An antibody Fv against a HicB-like antitoxin

The target is a bacterial protein containing a HicB-like antitoxin domain, and the sequence used here may be only one domain of it. Its binding site combines a helix, part of a sheet and adjoining loops.

Target sequence: MEAGTMKDYQYTVVIEPDGEQFHAFVPALPGCHTFGASIEEAQANILEAIQLHLEGMRQDNEEIPIEGQPSFITRLTIAV

Starting Fv: VH: QITLKESGPTLVKPTQTLTLTCTFSGFSGSYKYIRISWIRQPPGKALEWLASIYMNDRKYYNPSLKSRLTVTKDTSKNQVVLTMTNMDPVDTATYYCARAIHQLIQYWGQGTLVTVSS VL: DIQMTQSPSSLSTSVGDRVTITCRASQDIISYVAWYQQKPGKAPKLLIYDSSRLKSGVASRFSGSGSGTDFTFTISSLQPEDVATYFCQQTYRYSPTFGQGTKLEIK

Structure prediction before any mutation:
């Protein structure tokens, strides 16, 4: 990251059940993942994990990925 | 350039307490999410994770050794300290400190061999 | 905890040969496995993370694959400097665990 510049990054987070916990991960940041006892806890924890991941990438002089525009994922109810 | 270096005694008698210091450079101890891990390797055997500490003071311990381990930090000195009580000859190993991102260990210290004998 | 079972325990082969080492996790760990190279008397060196991603600066003859419980590490063409012990690590849970290692030698 360039010195003196603050930049907001947005990343898609996927949270899915994992036994009695929830697993959260970031597709654009391979290896960035965490767990929580609830979806809300997993969300809070993945925010921390992202910060750690980006700090590590900066220290290693790696380019921080920029996600493209978000896609929408939805469910449709179909009457038959 | 990221470096880590272990320091402490190389010979310990059974029942004594081992204290090892990890001094690191090339990254700031003020980055609260950086994780320093302690891992050991008995001669000819697999690596075994001991403990980790984040710079925000969150700590994790190997459950099988938890009662014997304490990990602390001094961010002003870029140091992490491991204490392991009641040493036994089976604890003879090379002890490493390492920087980790999540559970991935990216940078290892050179290691220090600790021998436990009478 | 998650057991990592690695095979073979040792392997002797020739320069230029393809080398394959496998690692099995005792539970589904998705893709969260790393592979390390350790030369005698030295600290381990990270080669591969997230099952198949090469660490920056690592030679392209090293590769990894797999998901779930079964993972493979490959050296496409063995070089003399690749003599070392190789081991896997699950990076899935906060308590990392390691395979026992595969000692690789040249005939």
């Amino acid at each position: 990251m360039e010195a003196g510049t603050m930049k907001d990054y947005q990343y898609t987070v996927v949270i899915e059940p994992d036994g009695e916990q929830f697993h959260a991960f970031v597709p654009a940041l391979p290896g960035c993942h965490t767990f929580g006892a609830s979806i809300e806890e997993a969300q809070a924890n993945i925010l921390e994990a992202i910060q750690l991941h980006l700090e590590g990438m900066r220290q290693d002089n790696e380019e921080i990925p920029i996600e493209g525009q978000p896609s929408f994922i939805t469910r449709l109810t179909i009457a038959v | 350039q990221i470096t880590l270096k272990e320091s402490g005694p190389t010979l310990v008698k059974p029942t004594q307490t081992l204290t090892l210091t990890c001094t690191f450079s090339g990254f700031s101890g003020s980055y609260k999410y950086i994780r320093i891990s302690w891992i050991r390797q008995p001669p000819g055997k697999a690596l075994e994770w001991l403990a980790s500490i984040y710079m925000n003071d969150r700590k994790y311990y190997n459950p099988s050794l938890k009662s014997r381990l304490t990990v602390t930090k001094d961010t002003s000195k870029n140091q992490v300290v491991l204490t392991m009580t009641n040493m036994d000859p089976v604890d003879t190993a090379t002890y490493y400190c390492a920087r980790a991102i999540h559970q991935l260990i990216q940078y290892w210290g050179q290691g220090t061999l600790v021998t436990v004998s009478s | 905890d998650i057991q990592m079972t690695q095979s073979p325990s040792s392997l002797s082969t020739s320069v230029g040969d393809r080398v394959t080492i496998t690692c099995r996790a005792s539970q589904d760990i998705i893709s969260y496995v790393a592979w390390y190279q350790q030369k005698p008397g030295k600290a381990p060196k990270l080669l591969i993370y997230d099952s198949s991603r090469l660490k920056s600066g690592v030679a392209s003859r090293f590769s990894g694959s797999g998901s779930g419980t079964d993972f493979t590490f490959t050296i496409s063409s063995l070089q003399p400097e690749d003599v070392a012990t190789y081991f896997c690590q699950q990076t899935y849970r906060y308590s990392p665990t390691f395979g026992q290692g595969t000692k690789l030698e040249i005939k």

On the target, the helix presents E48, Q51, L52, H53, E55, G56, Q59 and D60. The strands supply D18, Q21, H23, H33 and F35, and the loops add P30, G31 and E62. Antibody residues are always marked heavy or light, and unmarked residues belong to the target. Numbering runs sequentially along each chain and follows no antibody scheme.

Nothing here has been measured: every structure and every effect on binding is a prediction. Each round is compared with the parent sequence, the best design up to that point.

Round 1. Heavy Q106→E together with light Y32→F is computed to be strongly unfavorable. In the parent, the glutamine in CDR-H3 hydrogen-bonds to D60, and the tyrosine in CDR-L1 lies against H23, G31 and H33. The variant cannot be placed reliably on the target. A glutamate might repel D60, but its effect cannot be separated from the loss of the tyrosine hydroxyl.

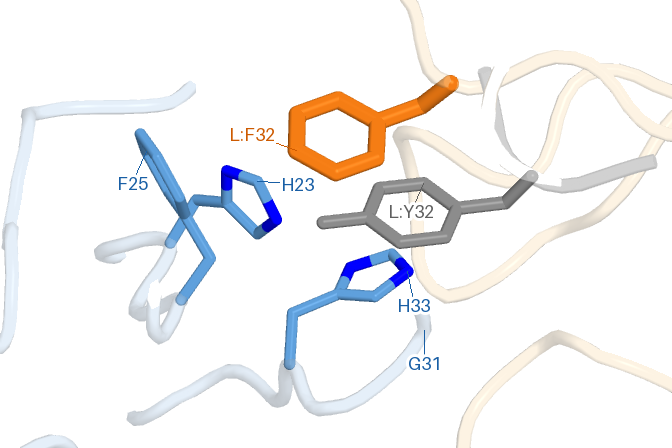
Light Y32→F, with the old side chain in gray, the new one in orange, and target H23, F25, G31 and H33 in blue. Dashes in these pictures mark polar contacts in a single prediction; the description keeps to bonds found in a majority of the models.

Round 2. Light Y32→D, made alone, is also computed to be strongly unfavorable. A short carboxylate replaces the ring that spans H23, G31 and H33, and no dependable binding geometry emerges. Aspartate probably covers too little of this patch and is costly to remove from water.

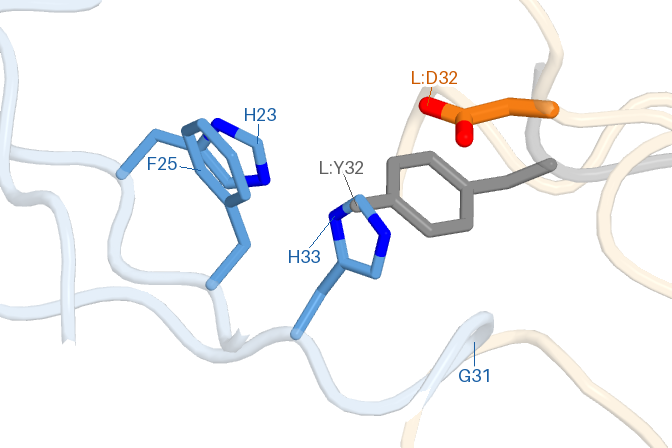
Light Y32→D beside H23, F25, G31 and H33.

Round 3. For light K55→Y, the computed effect is unfavorable. This CDR-L2 lysine forms a salt bridge with D60, which a neutral tyrosine cannot reproduce. Loss of the charge pair is a plausible cause, although the variant's position on the target is uncertain.

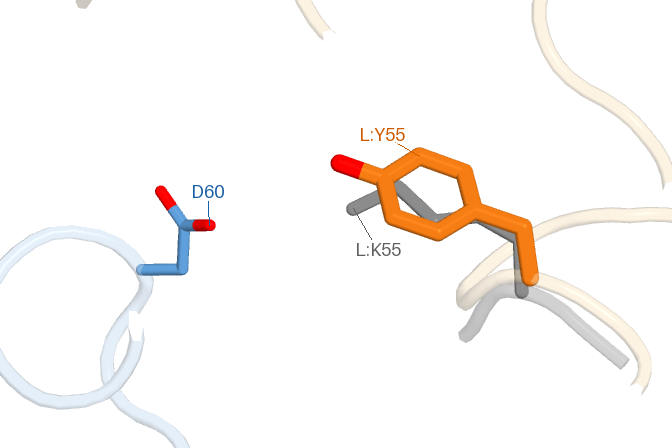
Light K55→Y near D60.

Round 4. Light R53→Y is computed to be favorable and enters the parent sequence. Both side chains reach from CDR-L2 to P30, but an aromatic face is generally a good partner for a proline ring. Nearby, light D50 gains a hydrogen bond to the backbone of G31, suggesting that the two loops fit together better.

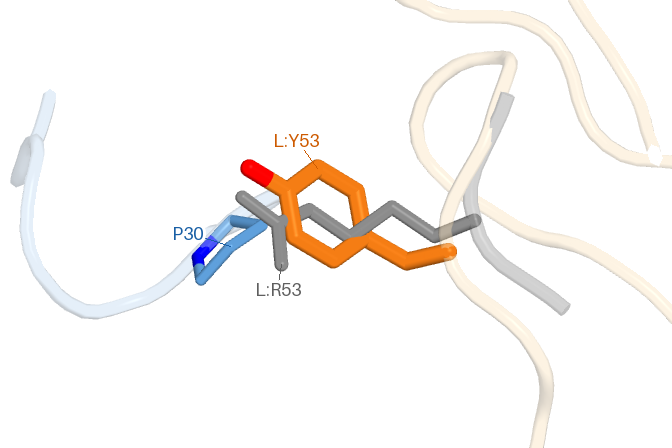
Light R53→Y beside P30.

Round 5. Two CDR-H2 substitutions, heavy M55→W and heavy R58→K, are jointly computed to be favorable, and both are carried forward. Neither the methionine nor the tryptophan makes a persistent target contact at this stage. The arginine's salt bridge with E48 gives way to a glancing lysine contact with N45, while heavy R35 comes to rest on L52. These contacts do not readily explain the gain, and neither substitution can be credited alone.

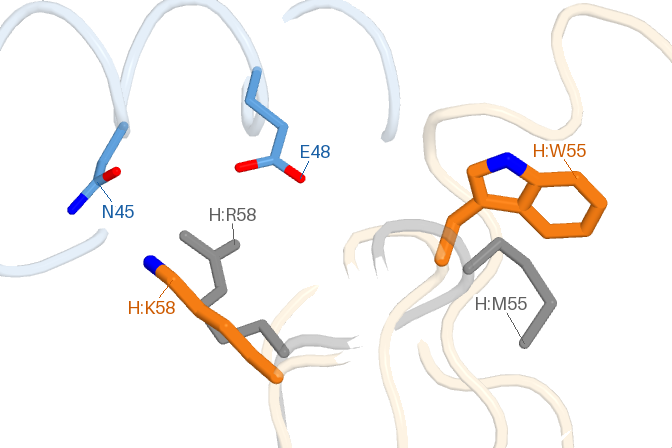
Heavy R58→K and heavy M55→W, shown with N45 and E48.

Round 6. With light Y32→V, the result is computed to be strongly unfavorable. The tyrosine's fit against H23, G31 and H33 is exchanged for a complex too uncertain to interpret. Valine is nonpolar but short and branched, so hydrophobicity alone appears insufficient here.

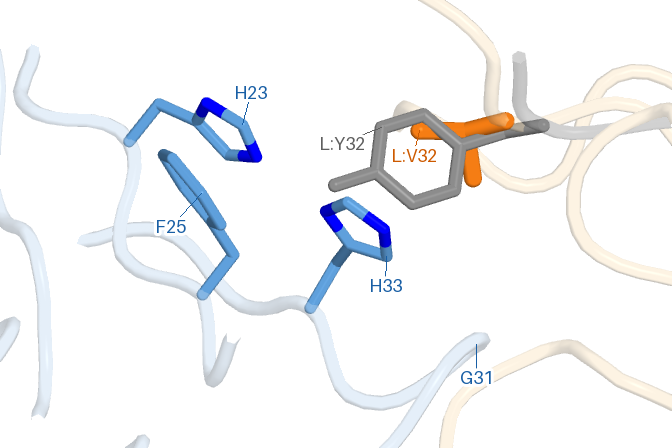
Light Y32→V with H23, F25, G31 and H33.

Round 7. Heavy F27→Q is computed to be neutral, and the parent sequence stands. The CDR-H1 phenylalanine only grazes Q59, whereas glutamine settles against it. Light Y94 also gains a hydrogen bond to the backbone of F35. The added contacts bring no clear benefit, and this position seems not to need a ring.

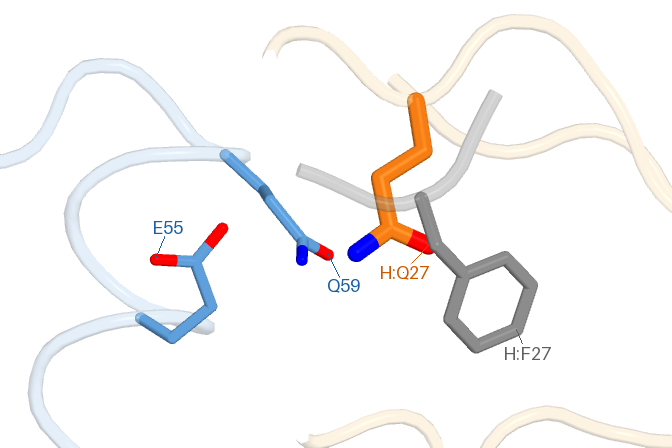
Heavy F27→Q near E55 and Q59.

Round 8. The charge reversal heavy R35→E is computed to be favorable and joins the parent sequence. This CDR-H1 position gives up a salt bridge with E48 but stays against L52. In CDR-H2, heavy W55 now meets L52, heavy N56 hydrogen-bonds to E48, and heavy K58 lies against E48. Meanwhile heavy Y33 leaves E48 and L52, and heavy H102 loses its hydrogen bond to H53. The benefit may come from letting CDR-H2 engage the helix, a rearrangement that could outweigh one salt bridge.

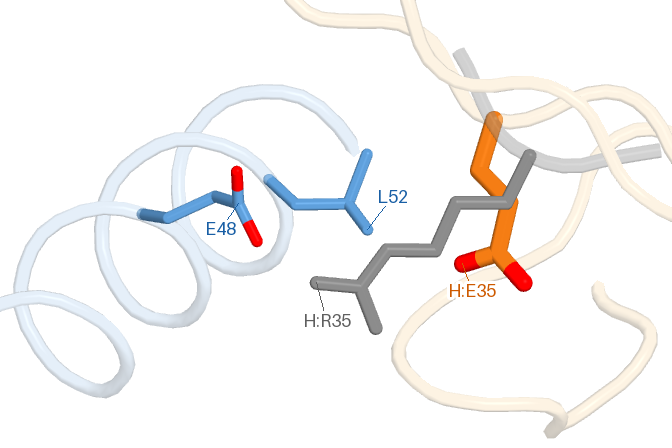
Heavy R35→E with E48 and L52.

Round 9. In CDR-H3, heavy H102→N is computed to be neutral and is not retained. By now the histidine only brushes H33, A49 and L52. Asparagine sits against A49 and hydrogen-bonds to its backbone, a bond that may merely repay the cost of shedding water.

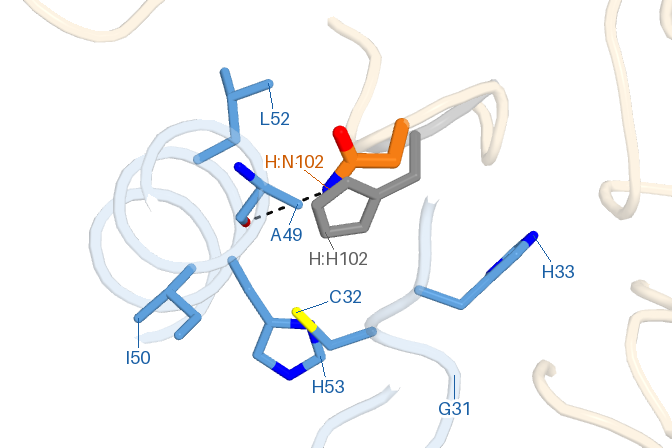
Heavy H102→N among target residues including H33, A49, L52 and H53.

Round 10. Light Y32→Q is computed to be unfavorable. Glutamine still reaches G31 and H33 and adds a hydrogen bond to the latter, but it loses the tyrosine's packing and hydrogen bond with H23. Light I30 also parts from H23. The penalty is smaller than for aspartate or valine, perhaps because a longer, neutral side chain preserves part of the ring's footprint.

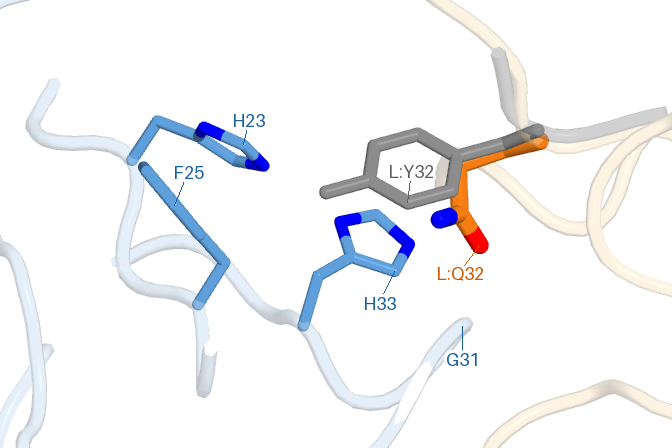
Light Y32→Q next to H23, F25, G31 and H33.

Round 11. The computed effect of heavy Y33→D is unfavorable. Aspartate keeps this CDR-H1 position in contact with Q51 but brings a negative charge close to E55. Heavy W55 and heavy K58 lose their packing against the helix. Repulsion and a loosened CDR-H2 probably outweigh new hydrogen bonds from heavy S28 to E55 and from heavy Y107 to the Q59 backbone.

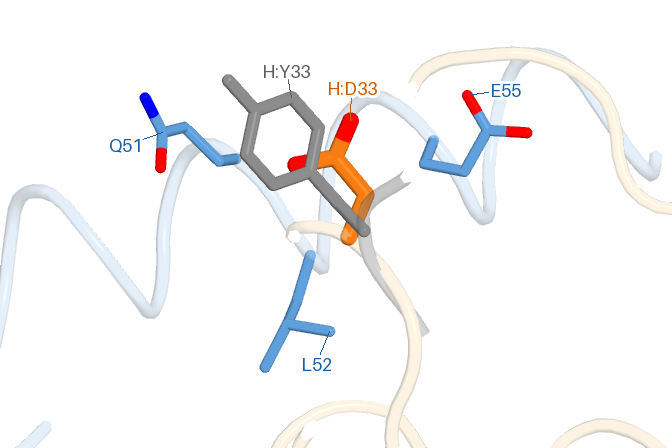
Heavy Y33→D with Q51, L52 and E55.

Round 12. Combining heavy R99→Q with light D50→H is computed to be strongly unfavorable. The CDR-H3 arginine only skims L52, E55 and G56, whereas the CDR-L2 aspartate fits against P30 and G31 and hydrogen-bonds to the G31 backbone. The variant has no reliable bound arrangement. Disruption of that loop contact is plausible, but so is a cost of removing positive charge near an acidic helix.

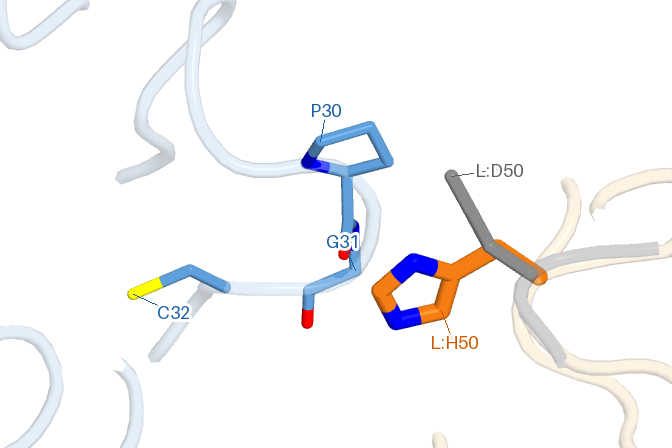
Light D50→H near P30, G31 and C32, with the variant superimposed on the parent's pose.

Round 13. Heavy A100→Y and light Y53→W are together computed to be strongly unfavorable. The CDR-H3 alanine lightly touches L52, yet the much larger tyrosine finds no lasting target contact. Tryptophan keeps the contact with P30. Although light K55 gains a salt bridge with E62, heavy E35, heavy N56 and heavy K58 all lose contacts with the helix. Added bulk may displace the heavy chain's loops, but neither substitution is tested separately.

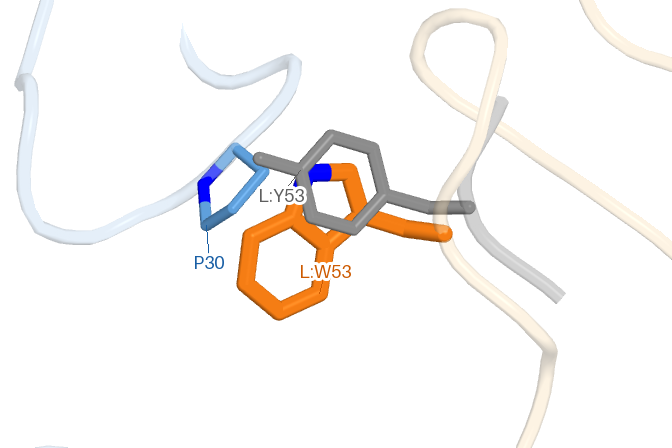
Light Y53→W beside P30.

Round 14. Heavy Y31→K with heavy Y54→R is computed to be neutral, leaving the parent sequence unchanged. In CDR-H1, lysine loses the tyrosine's marginal contacts with E55 and Q59. In CDR-H2, arginine stays against L52 and replaces packing against E48 with a salt bridge. The two effects may each be small, or they may cancel.

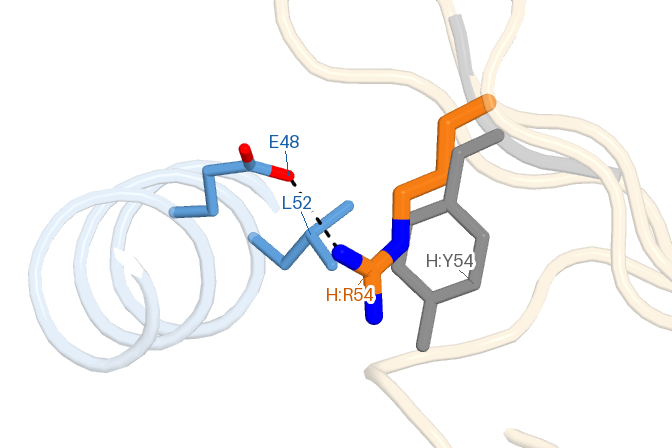
Heavy Y54→R with E48 and L52.

Round 15. An exchange of isomers, heavy I101→L, is computed to be neutral and is not kept. Either side chain reaches from CDR-H3 to L52 and H53, which suggests that this spot accepts either branching pattern. Elsewhere, heavy Y33 and heavy R99 gain contacts while heavy K58 and heavy Q106 lose some.

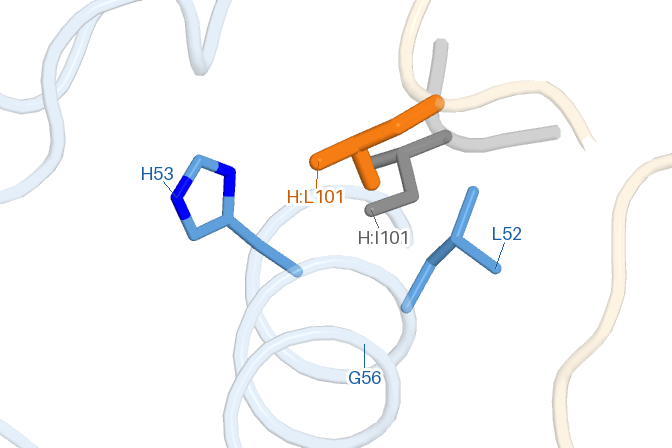
Heavy I101→L near L52, H53 and G56.

Round 16. For light R93→K the computed result is neutral, so arginine stays. Lysine preserves this CDR-L3 position's hydrogen bond to Q21 and its contact with F35, but not its salt bridge with D18. That bridge appears dispensable, though a new hydrogen bond from heavy Y107 to the Q59 backbone may compensate.

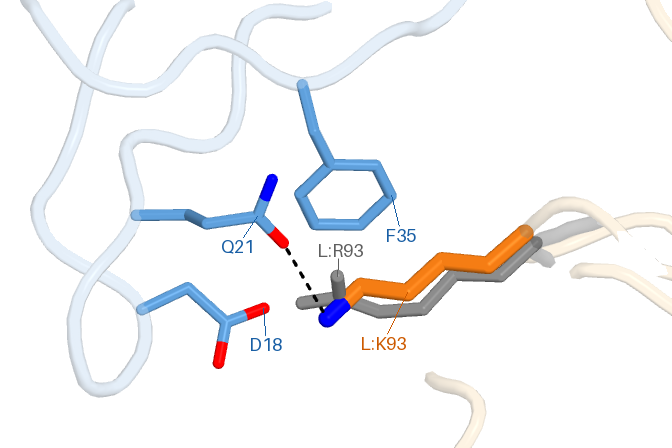
Light R93→K with D18, Q21 and F35.

Round 17. Heavy Y33→H paired with light R93→F is computed to be unfavorable. Where tyrosine meets only Q51, histidine contacts Q51, L52 and E55 and hydrogen-bonds to both polar residues. Phenylalanine, however, loses the arginine's bonds to D18 and Q21 and scarcely reaches F35. Heavy E35 and heavy K58 also lose packing against the helix. The losses may outweigh the gains, but the cost cannot be assigned to one substitution.

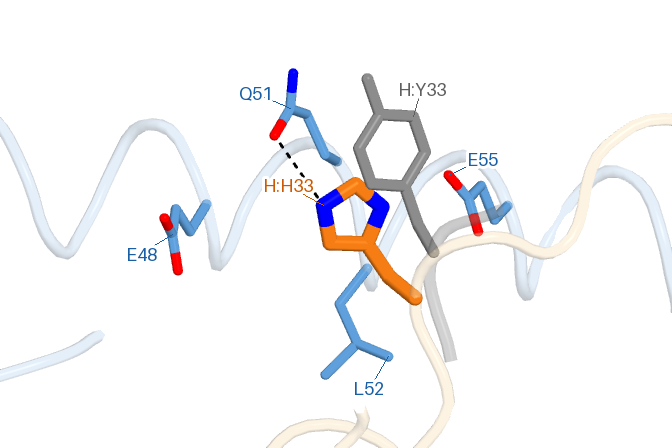
Heavy Y33→H among E48, Q51, L52 and E55.

Round 18. Light Y53→F is computed to be neutral, and the parent keeps its tyrosine. Both rings rest on P30, so the hydroxyl seems to contribute little. This supports the inference that the advantage over arginine in round 4 comes from the aromatic surface.

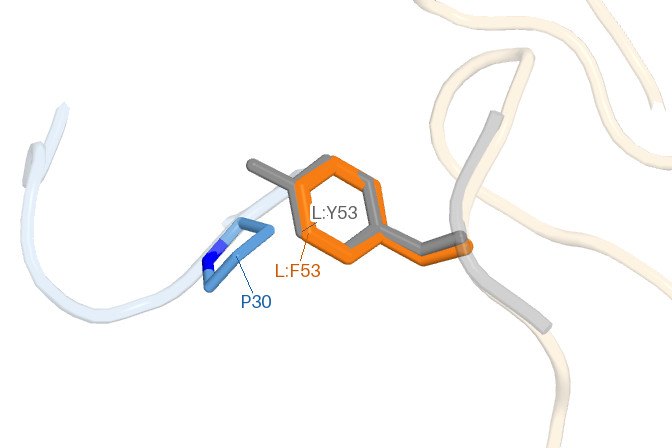
Light Y53→F next to P30.

The best design of the series is the parent sequence established in round 8, carrying light R53→Y, heavy M55→W, heavy R58→K and heavy R35→E. Relative to the start, this combination is computed to be strongly favorable, and its interface is predicted with confidence.

Final Fv: VH: QITLKESGPTLVKPTQTLTLTCTFSGFSGSYKYIEISWIRQPPGKALEWLASIYWNDKKYYNPSLKSRLTVTKDTSKNQVVLTMTNMDPVDTATYYCARAIHQLIQYWGQGTLVTVSS VL: DIQMTQSPSSLSTSVGDRVTITCRASQDIISYVAWYQQKPGKAPKLLIYDSSYLKSGVASRFSGSGSGTDFTFTISSLQPEDVATYFCQQTYRYSPTFGQGTKLEIK

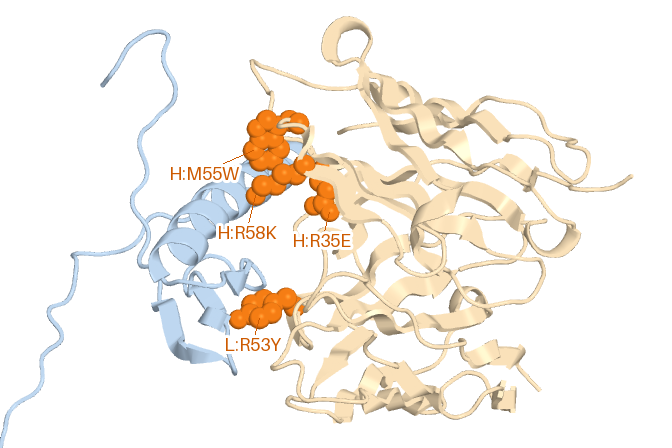
The whole final complex, with the target in pale blue, the Fv in pale orange and the side chains that differ from the start as orange spheres.

Against the target's sheet and the neighboring loop, the predictions favor light-chain aromatic residues. Light position 32 prefers tyrosine, which spans H23, G31 and H33, over aspartate, valine or glutamine. Light position 53 accepts tyrosine or phenylalanine against P30, with light D50 bonded to the G31 backbone alongside. Light T91 and light Y92 make backbone hydrogen bonds to H33, though neither is varied, and light position 93 takes arginine or lysine to reach Q21 and F35.

Along the helix, the predictions favor lysine at light position 55 opposite D60, isoleucine or leucine at heavy position 101 against L52 and H53, and glutamate over arginine at heavy position 35. In that setting, heavy W55, heavy N56 and heavy K58 gather around E48. Heavy positions 27 and 102 tolerate the amide side chains tried there.

The predictions argue against an acid at heavy position 33, close to E55. On the weaker evidence of paired substitutions, they also discourage an acid facing D60, extra bulk at heavy position 100 and light position 53, and replacing heavy R99 and light D50 together. Although the site is acidic, neither added positive charge nor an extra salt bridge reliably improves predicted binding, and the favored designs appear to be those that keep both chains seated on the target.